# Nanobody design against a helical face of a monooxygenase

An aspartate set beside exposed leucines is the most distinctive residue of this site, placing a negative charge at the edge of a hydrophobic patch. The target is the antibiotic biosynthesis monooxygenase of Devosia sp., and the binder is a nanobody. The effect of each change is inferred by calculation, so neither structures nor outcomes are measured.

Target sequence: MKYVIGWLRMKPGRRDDLLARIRPFAAASREEEGVIFFEVNPSDAEADVVTFVECYESEAVHQRHLATPEHDVLLADIALMGIGGRFHHIYPERTDTHDLAF

Starting nanobody: EVQLVESGGGLVEAGGSLRLSCVASGLTRFIYEMAWFRQVPGQEREFVSHINTQSGSTYYADSVKGRFTISRDNAKNAMYLQMNELKPDDTAVYYCAAARAPLYDGSVPENYGFWGQGTQVTVSS

Folding the sequences together gives this model.
Amino acid sequence: MKYVIGWLRMKPGRRDDLLARIRPFAAASREEEGVIFFEVNPSDAEADVVTFVECYESEAVHQRHLATPEHDVLLADIALMGIGGRFHHIYPERTDTHDLAF
Amino acid sequence: EVQLVESGGGLVEAGGSLRLSCVASGLTRFIYEMAWFRQVPGQEREFVSHINTQSGSTYYADSVKGRFTISRDNAKNAMYLQMNELKPDDTAVYYCAAARAPLYDGSVPENYGFWGQGTQVTVSS
Repeated sequence: MKYVIGWLRMKPGRRDDLLARIRPFAAASREEEGVIFFEVNPSDAEADVVTFVECYESEAVHQRHLATPEHDVLLADIALMGIGGRFHHIYPERTDTHDLAF
Repeated sequence: EVQLVESGGGLVEAGGSLRLSCVASGLTRFIYEMAWFRQVPGQEREFVSHINTQSGSTYYADSVKGRFTISRDNAKNAMYLQMNELKPDDTAVYYCAAARAPLYDGSVPENYGFWGQGTQVTVSS
């Protein structure tokens, strides 16, 4: 299991443009085999920042996702509209899940 | 997309040297790991060497350590494998591979998303 958590900083005024391009990509990514979840949201703390929370069954699944033609289109959009970013690749030894229900 | 093309394979006598090249084209800006693997027909791909494209850190299989040297030319989007003191057991198809993210284990072929078509290396005794 692999988690990816990170953020991109966008050029001024470009965050909504990137979100409009990423959200369909995120929806398609959730349908890929071995993608457990893929969420992208605007940062509530910083106006030009987009945050990512992703989970994959394995490193190989993540790398297959990164190699898709759709991901290449996203990388071109990020290169055009973005300034930079930071991503943490997390390989947990243990994951405990606690569900809430009412 | 990224396309990888290997070259420099051929026939060489034992004890000789070859230099393999891998040229990357397409969206190469976001390649963070590159590697050489080799395969003998009927066997699984064997790790040879990998290089982190940002740090330049290099890694080798024990079987080639001290004989092979991996290197990269960022300006040419090229990776090289200098193979010295070649042995008949080095005979294989050599593949270039690349990944869009740094790898915790660059010796696993399933962790690479892009592959070349391979170049044959044959070492005669």

Numbering is sequential along each chain and follows no antibody scheme. At the start, Arg100 in the binder's third complementarity-determining region (CDR3) forms a salt bridge with that aspartate, Asp72, and rests against target Leu66 and Leu75. Other CDR3 residues reach target Glu59, Gln63, Ala67 and Tyr91. Leu27 and Phe30 of CDR1 cover the area around target Leu75, while the backbone of framework Glu1 hydrogen-bonds to Asp72. Each mutant is built on, and compared with, the best design so far, called the template.

## CDR3 beside target Glu59 and Tyr91

The CDR3 change p.Asn111Gly leaves predicted affinity about the same. Asparagine lies against target Glu59, whereas glycine only grazes Glu59 and Gln63. Binder Glu110 now meets target Ala60, which may offset the loss. The template is unchanged.

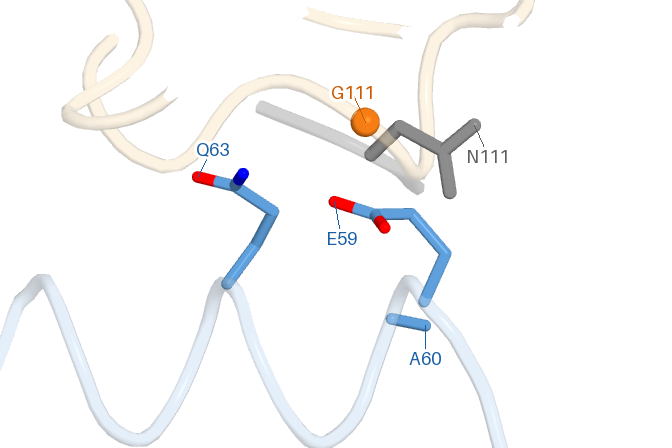
The change p.Asn111Gly is shown with the old side chain in gray, the new residue in orange, and target Glu59, Ala60 and Gln63 in blue. Each close-up shows one of several predicted models, with close polar atoms joined by dashes; the text follows the consensus of the predictions, so the two can differ.

The CDR3 pair p.Tyr104Arg and p.Asn111Tyr is favored by the calculation. Arg104 lies against target Tyr91, as the old tyrosine does, and the larger side chain at 111 extends its contact from target Glu59 to Ala60. Either change could be responsible, and both enter the template.

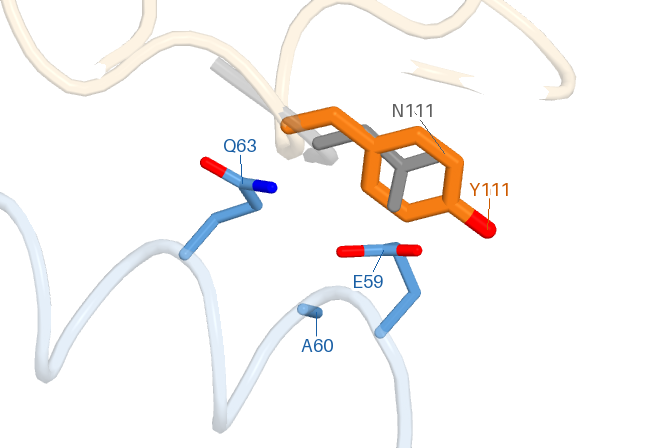
The change p.Asn111Tyr is shown beside target Glu59, Ala60 and Gln63.

Combining p.Arg104Trp with p.Tyr111Asn has a strongly negative predicted effect. The template touches target Tyr91, Glu59 and Ala60 through these positions, but the mutant cannot be placed reliably. It differs from the starting nanobody only by Trp104, which casts suspicion on the bulky indole. Neither change is kept.

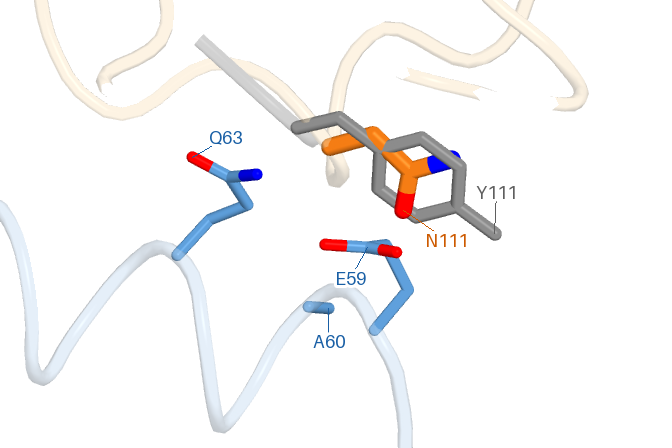
The change p.Tyr111Asn is shown with target Glu59, Ala60 and Gln63.

## Target Asp72 and the neighboring leucines

With p.Arg100Tyr, predicted affinity decreases sharply. Tyrosine still covers target Leu66 and Leu75, and binder Pro102 gains contact with target His89, but the salt bridge to Asp72 becomes a hydrogen bond. A neutral hydroxyl appears to be a poor substitute for the charged guanidinium group, and arginine stays.

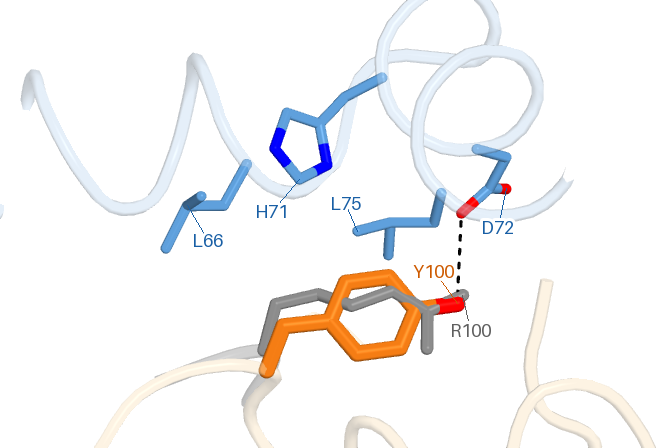
The change p.Arg100Tyr is shown among target Leu66, His71, Asp72 and Leu75.

The mutant p.Arg100Lys is strongly disfavored by the calculation. Although lysine preserves the charge, no dependable binding arrangement emerges. Charge alone thus seems insufficient: arginine's longer reach and flat, hydrogen-bonding tip may be what let it engage target Asp72 while lying across the leucines. The template keeps Arg100.

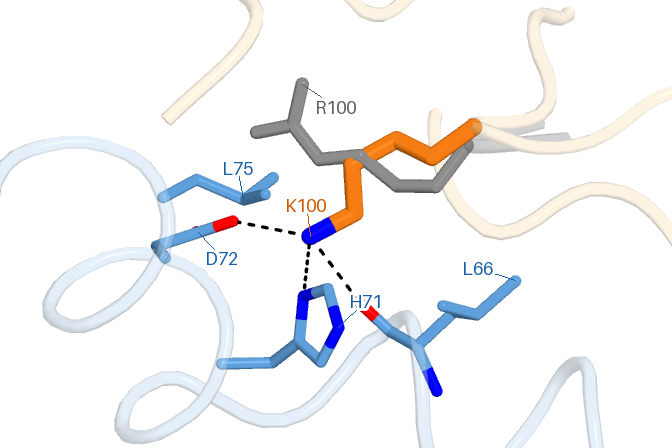
The change p.Arg100Lys is shown among target Leu66, His71, Asp72 and Leu75.

## Along the helix from target Glu59 to Ala67

The predicted effect of p.Tyr111Phe is negative, and the change is dropped. Both rings lie against target Glu59 and Ala60, so the contacts do not explain the difference. The tyrosine hydroxyl may simply suit the polar surroundings better than a bare ring.

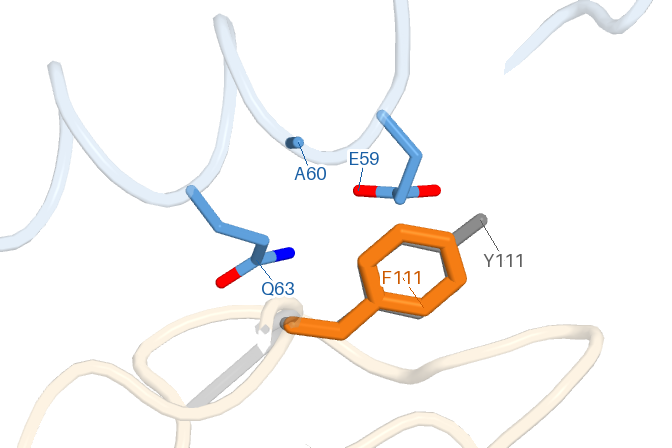
The change p.Tyr111Phe is shown beside target Glu59, Ala60 and Gln63.

When p.Arg100Glu accompanies p.Phe114Val, also in CDR3, predicted affinity decreases greatly. In the template, Arg100 pairs with target Asp72 and Phe114 covers target Ala67; the mutant has no trustworthy placement. Glutamate could repel the aspartate, and valine may be too short to reach the alanine. Their effects cannot be separated, and both are discarded.

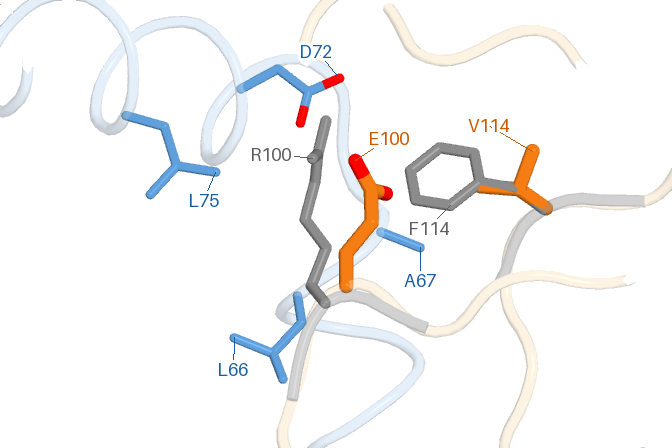
The mutant with p.Arg100Glu and p.Phe114Val is laid onto the template's pose, with target Leu66, Ala67, Asp72 and Leu75.

The calculation disfavors p.Ala101Asn. In this template, the CDR3 alanine only brushes target Gln63, Leu66 and His89. Asparagine hydrogen-bonds to Gln63 and presses against the other two, yet those gains may not repay the cost of fitting a larger, polar group there and stripping away its water. Alanine is retained.

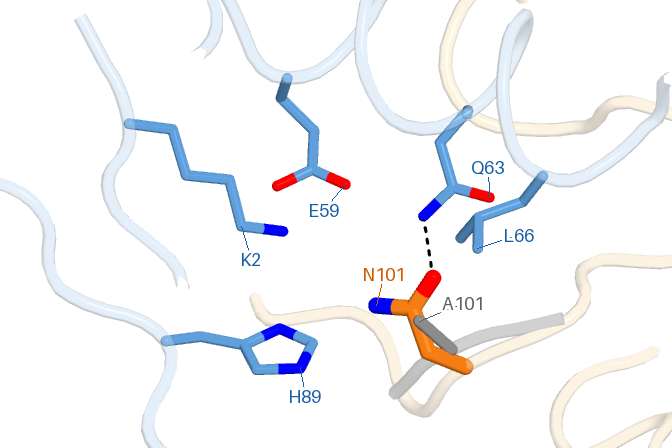
The change p.Ala101Asn is shown with target residues including Gln63, Leu66 and His89.

Together, p.Glu33Asp in CDR1 and p.Tyr111Asn have a positive predicted effect. Neither acid at position 33 makes lasting contact with the target. Where Tyr111 merely rests against target Glu59 and Ala60, Asn111 hydrogen-bonds to Glu59 and to the backbone of Ala60. Backbone hydrogen bonds also form from binder Arg100 and Ala101 to target Gln63, and from binder Arg104 to Glu59.

Asn111 lacks its hydrogen bonds in the starting nanobody, so its behavior seems to depend on context. Asp33 might influence how CDR3 settles, but neither change is isolated here. Both are carried into the template.

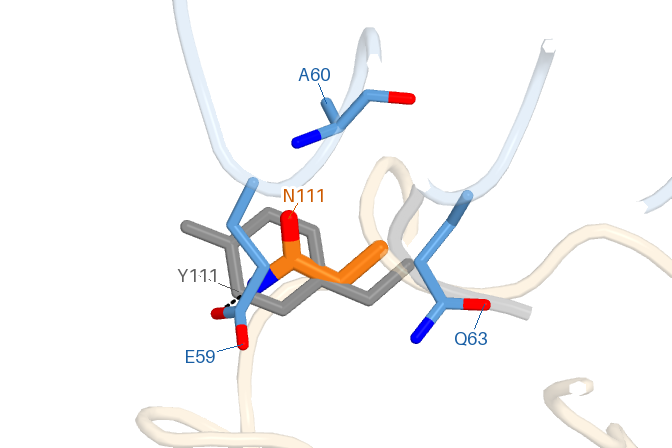
The change p.Tyr111Asn is shown near target Glu59, Ala60 and Gln63.

Predicted affinity decreases steeply with p.Ala99Pro. This alanine, early in CDR3, makes only glancing contact with target Gln63, yet the mutant's position on the target becomes uncertain. Proline restricts the backbone and removes an amide hydrogen, so it may distort the loop just ahead of Arg100. The template stands.

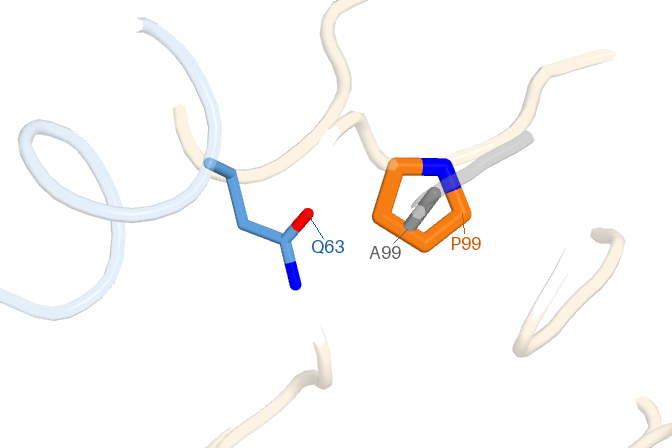
The p.Ala99Pro mutant is laid onto the template's pose, with target Gln63.

## CDR3 between target Asp72 and Glu59

For p.Arg100Asn, the predicted effect is strongly negative. Asparagine keeps the backbone bond to target Gln63, touches Leu66 and hydrogen-bonds to that leucine's backbone, but it no longer reaches Asp72 or Leu75. Binder Ala101 also loses its bond to Gln63. A new contact between binder Pro102 and target His89 evidently does not compensate, and the change is rejected.

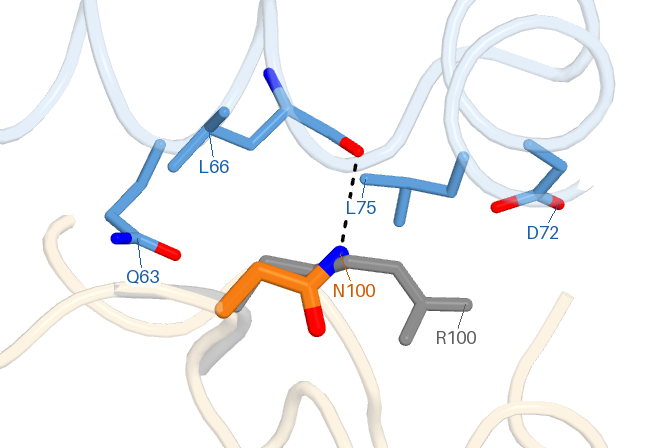
The change p.Arg100Asn is shown with target Gln63, Leu66, Asp72 and Leu75.

The CDR3 change p.Asp105Lys is heavily disfavored. Asp105 hydrogen-bonds through its backbone to target Glu59, whereas lysine makes no persistent contact, and binder Arg104 and Asn111 lose their bonds to Glu59 too. A positive charge near a glutamate might seem attractive, but the aspartate probably supports the loop shape that presents these groups. It stays in the template.

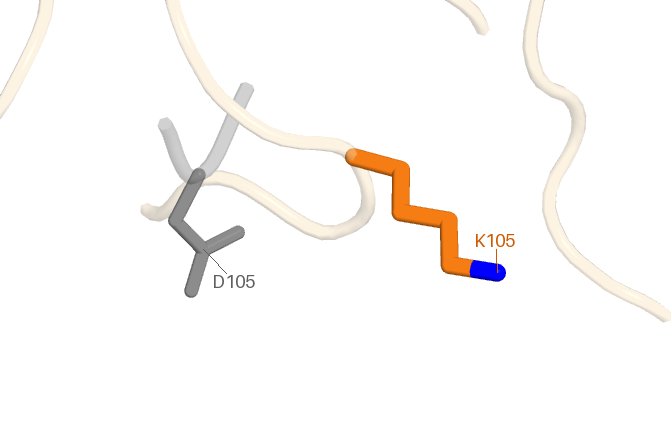
The change p.Asp105Lys is shown with the template laid onto the mutant's pose and no target residue near enough to draw.

The mutant p.Arg100Thr shows a large decrease in predicted affinity and is set aside. It yields no reliable complex to inspect. A short, branched, neutral side chain presumably cannot replace arginine's salt bridge to target Asp72 or its span across Leu66 and Leu75.

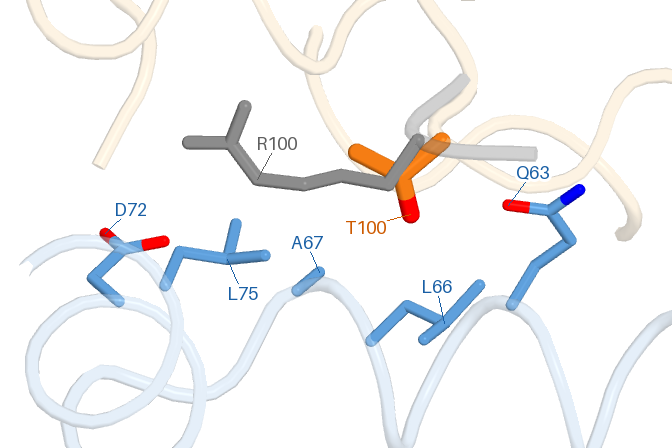
The p.Arg100Thr mutant is laid onto the template's pose, with target Gln63, Leu66, Ala67, Asp72 and Leu75.

Pairing p.Arg29Phe in CDR1 with p.Arg100Leu is strongly disfavored by the calculation. In the template, Arg29 scarcely reaches target Ala79, while Arg100 engages Asp72 and the leucines; the mutant's contacts cannot be assigned with confidence. The other changes at position 100 suggest that losing this arginine is enough to explain the result, although Phe29 may contribute. Neither change is adopted.

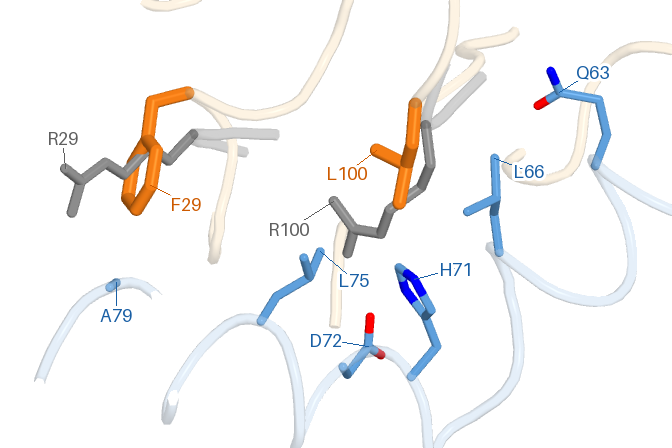
The changes p.Arg100Leu and p.Arg29Phe are shown with target residues including Leu66, Asp72, Leu75 and Ala79.

## Around target Gln63 and Ala67

With p.Asn111Tyr and p.Phe114Asp, predicted affinity decreases greatly. Tyr111 touches target Glu59 and Ala60 without asparagine's hydrogen bonds, and Asp114 gives up the phenyl ring's contact with target Ala67. Backbone bonds disappear from binder Ala101 to target Gln63, and from binder Arg104 and Asp105 to Glu59, although binder Pro102 gains contact with target His89 and a backbone bond to Tyr91. Since an earlier template tolerates Tyr111, replacing the hydrophobic ring at 114 with a charge is a plausible but unproven cause. The template is unchanged.

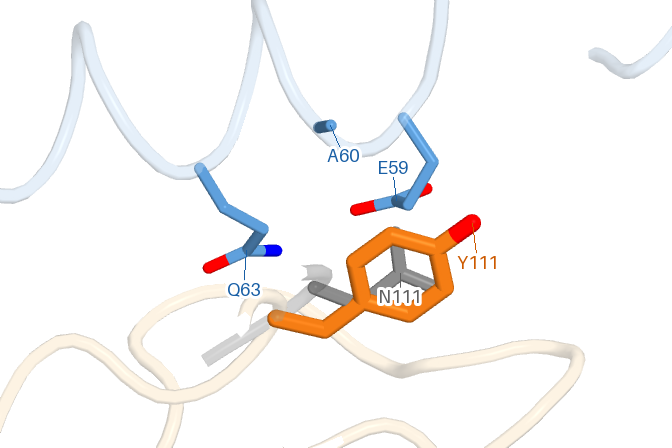
The change p.Asn111Tyr is shown with target Glu59, Ala60 and Gln63.

With p.Leu103Val in CDR3, predicted affinity increases. Leucine lies against target Glu59 and Gln63, whereas valine only skims them, and binder Arg100 loses its backbone bond to Gln63. These losses do not explain the gain. A smaller, beta-branched residue may steady the loop or crowd the polar target side chains less. Val103 joins the template.

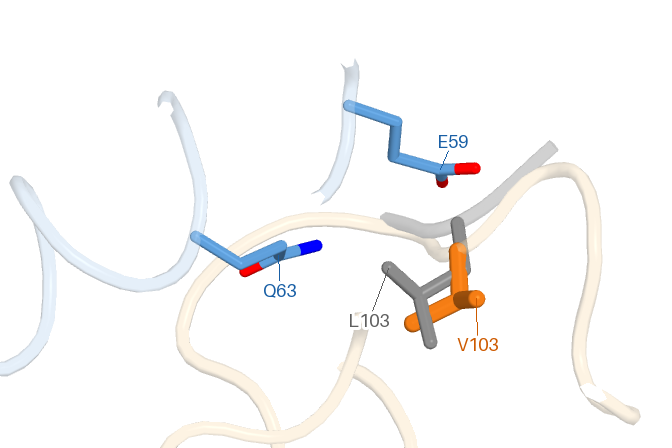
The change p.Leu103Val is shown beside target Glu59 and Gln63.

The CDR3 combination of p.Ala101Asn and p.Glu110Asp has a large negative predicted effect. Asn101 keeps alanine's backbone bond to target Gln63, adds contact with Leu66 and His89, and hydrogen-bonds to His89. Binder Arg100 regains its bond to Gln63. Position 110 remains peripheral, grazing target Ala60 before and both Ala60 and Gln63 afterward. Asn101 again adds contacts in a disfavored mutant, though Asp110 may share responsibility, and both changes are dropped.

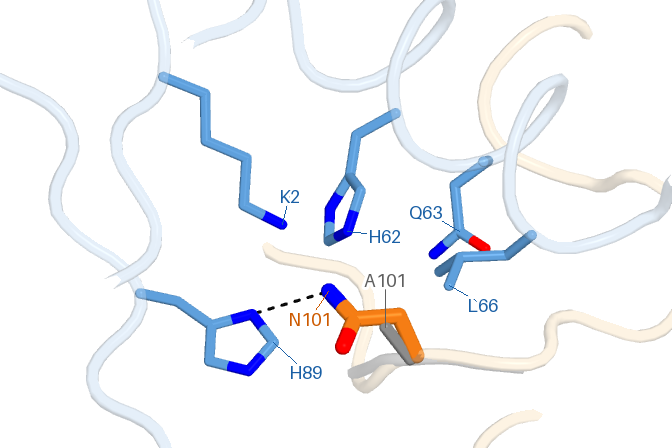
The change p.Ala101Asn is shown with target residues including Gln63, Leu66 and His89.

## The whole interface

The best design carries p.Glu33Asp, p.Leu103Val and p.Tyr104Arg, with position 111 back at its original asparagine. The calculation favors it by a wide margin over the starting nanobody and models its interface with confidence.

Final nanobody: EVQLVESGGGLVEAGGSLRLSCVASGLTRFIYDMAWFRQVPGQEREFVSHINTQSGSTYYADSVKGRFTISRDNAKNAMYLQMNELKPDDTAVYYCAAARAPVRDGSVPENYGFWGQGTQVTVSS

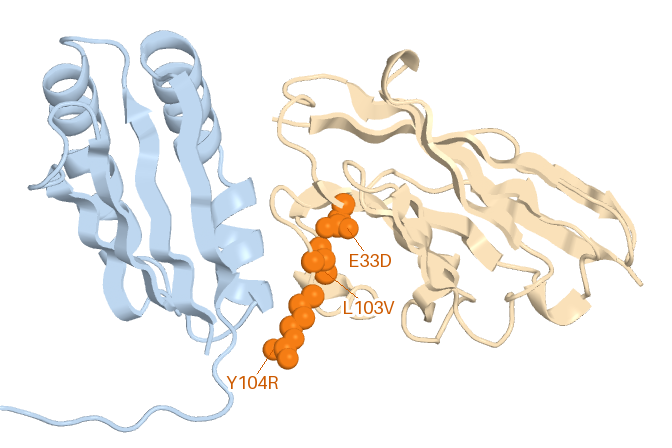
The final complex is shown with the target in pale blue, the binder in pale orange, and side chains that differ from the start as orange spheres.

Above all, the predictions favor arginine at binder position 100, paired with target Asp72 and lying across Leu66 and Leu75. Every mutant that replaces it, even with lysine, is strongly disfavored. Hydrophobic binder side chains complete this region, with Leu27 and Phe30 on target Leu75 and Phe114 on target Ala67, though none is tested alone.

Around target Glu59, the favored design offers hydrogen bonds from the small, polar Asn111 and from the backbones of Arg104 and Asp105, while Arg104 also rests on target Tyr91. This arrangement appears with Asp33 in CDR1. Near target Gln63, the predictions prefer compact binder residues: alanine at 101 and valine at 103.

They argue against proline at binder position 99, asparagine at 101 and lysine at 105, and less conclusively against tryptophan at 104 and valine or aspartate at 114. Extra contacts alone are a poor guide here, since predicted affinity appears to depend more on a CDR3 shape that serves both of the target's acidic residues, Asp72 and Glu59, at once.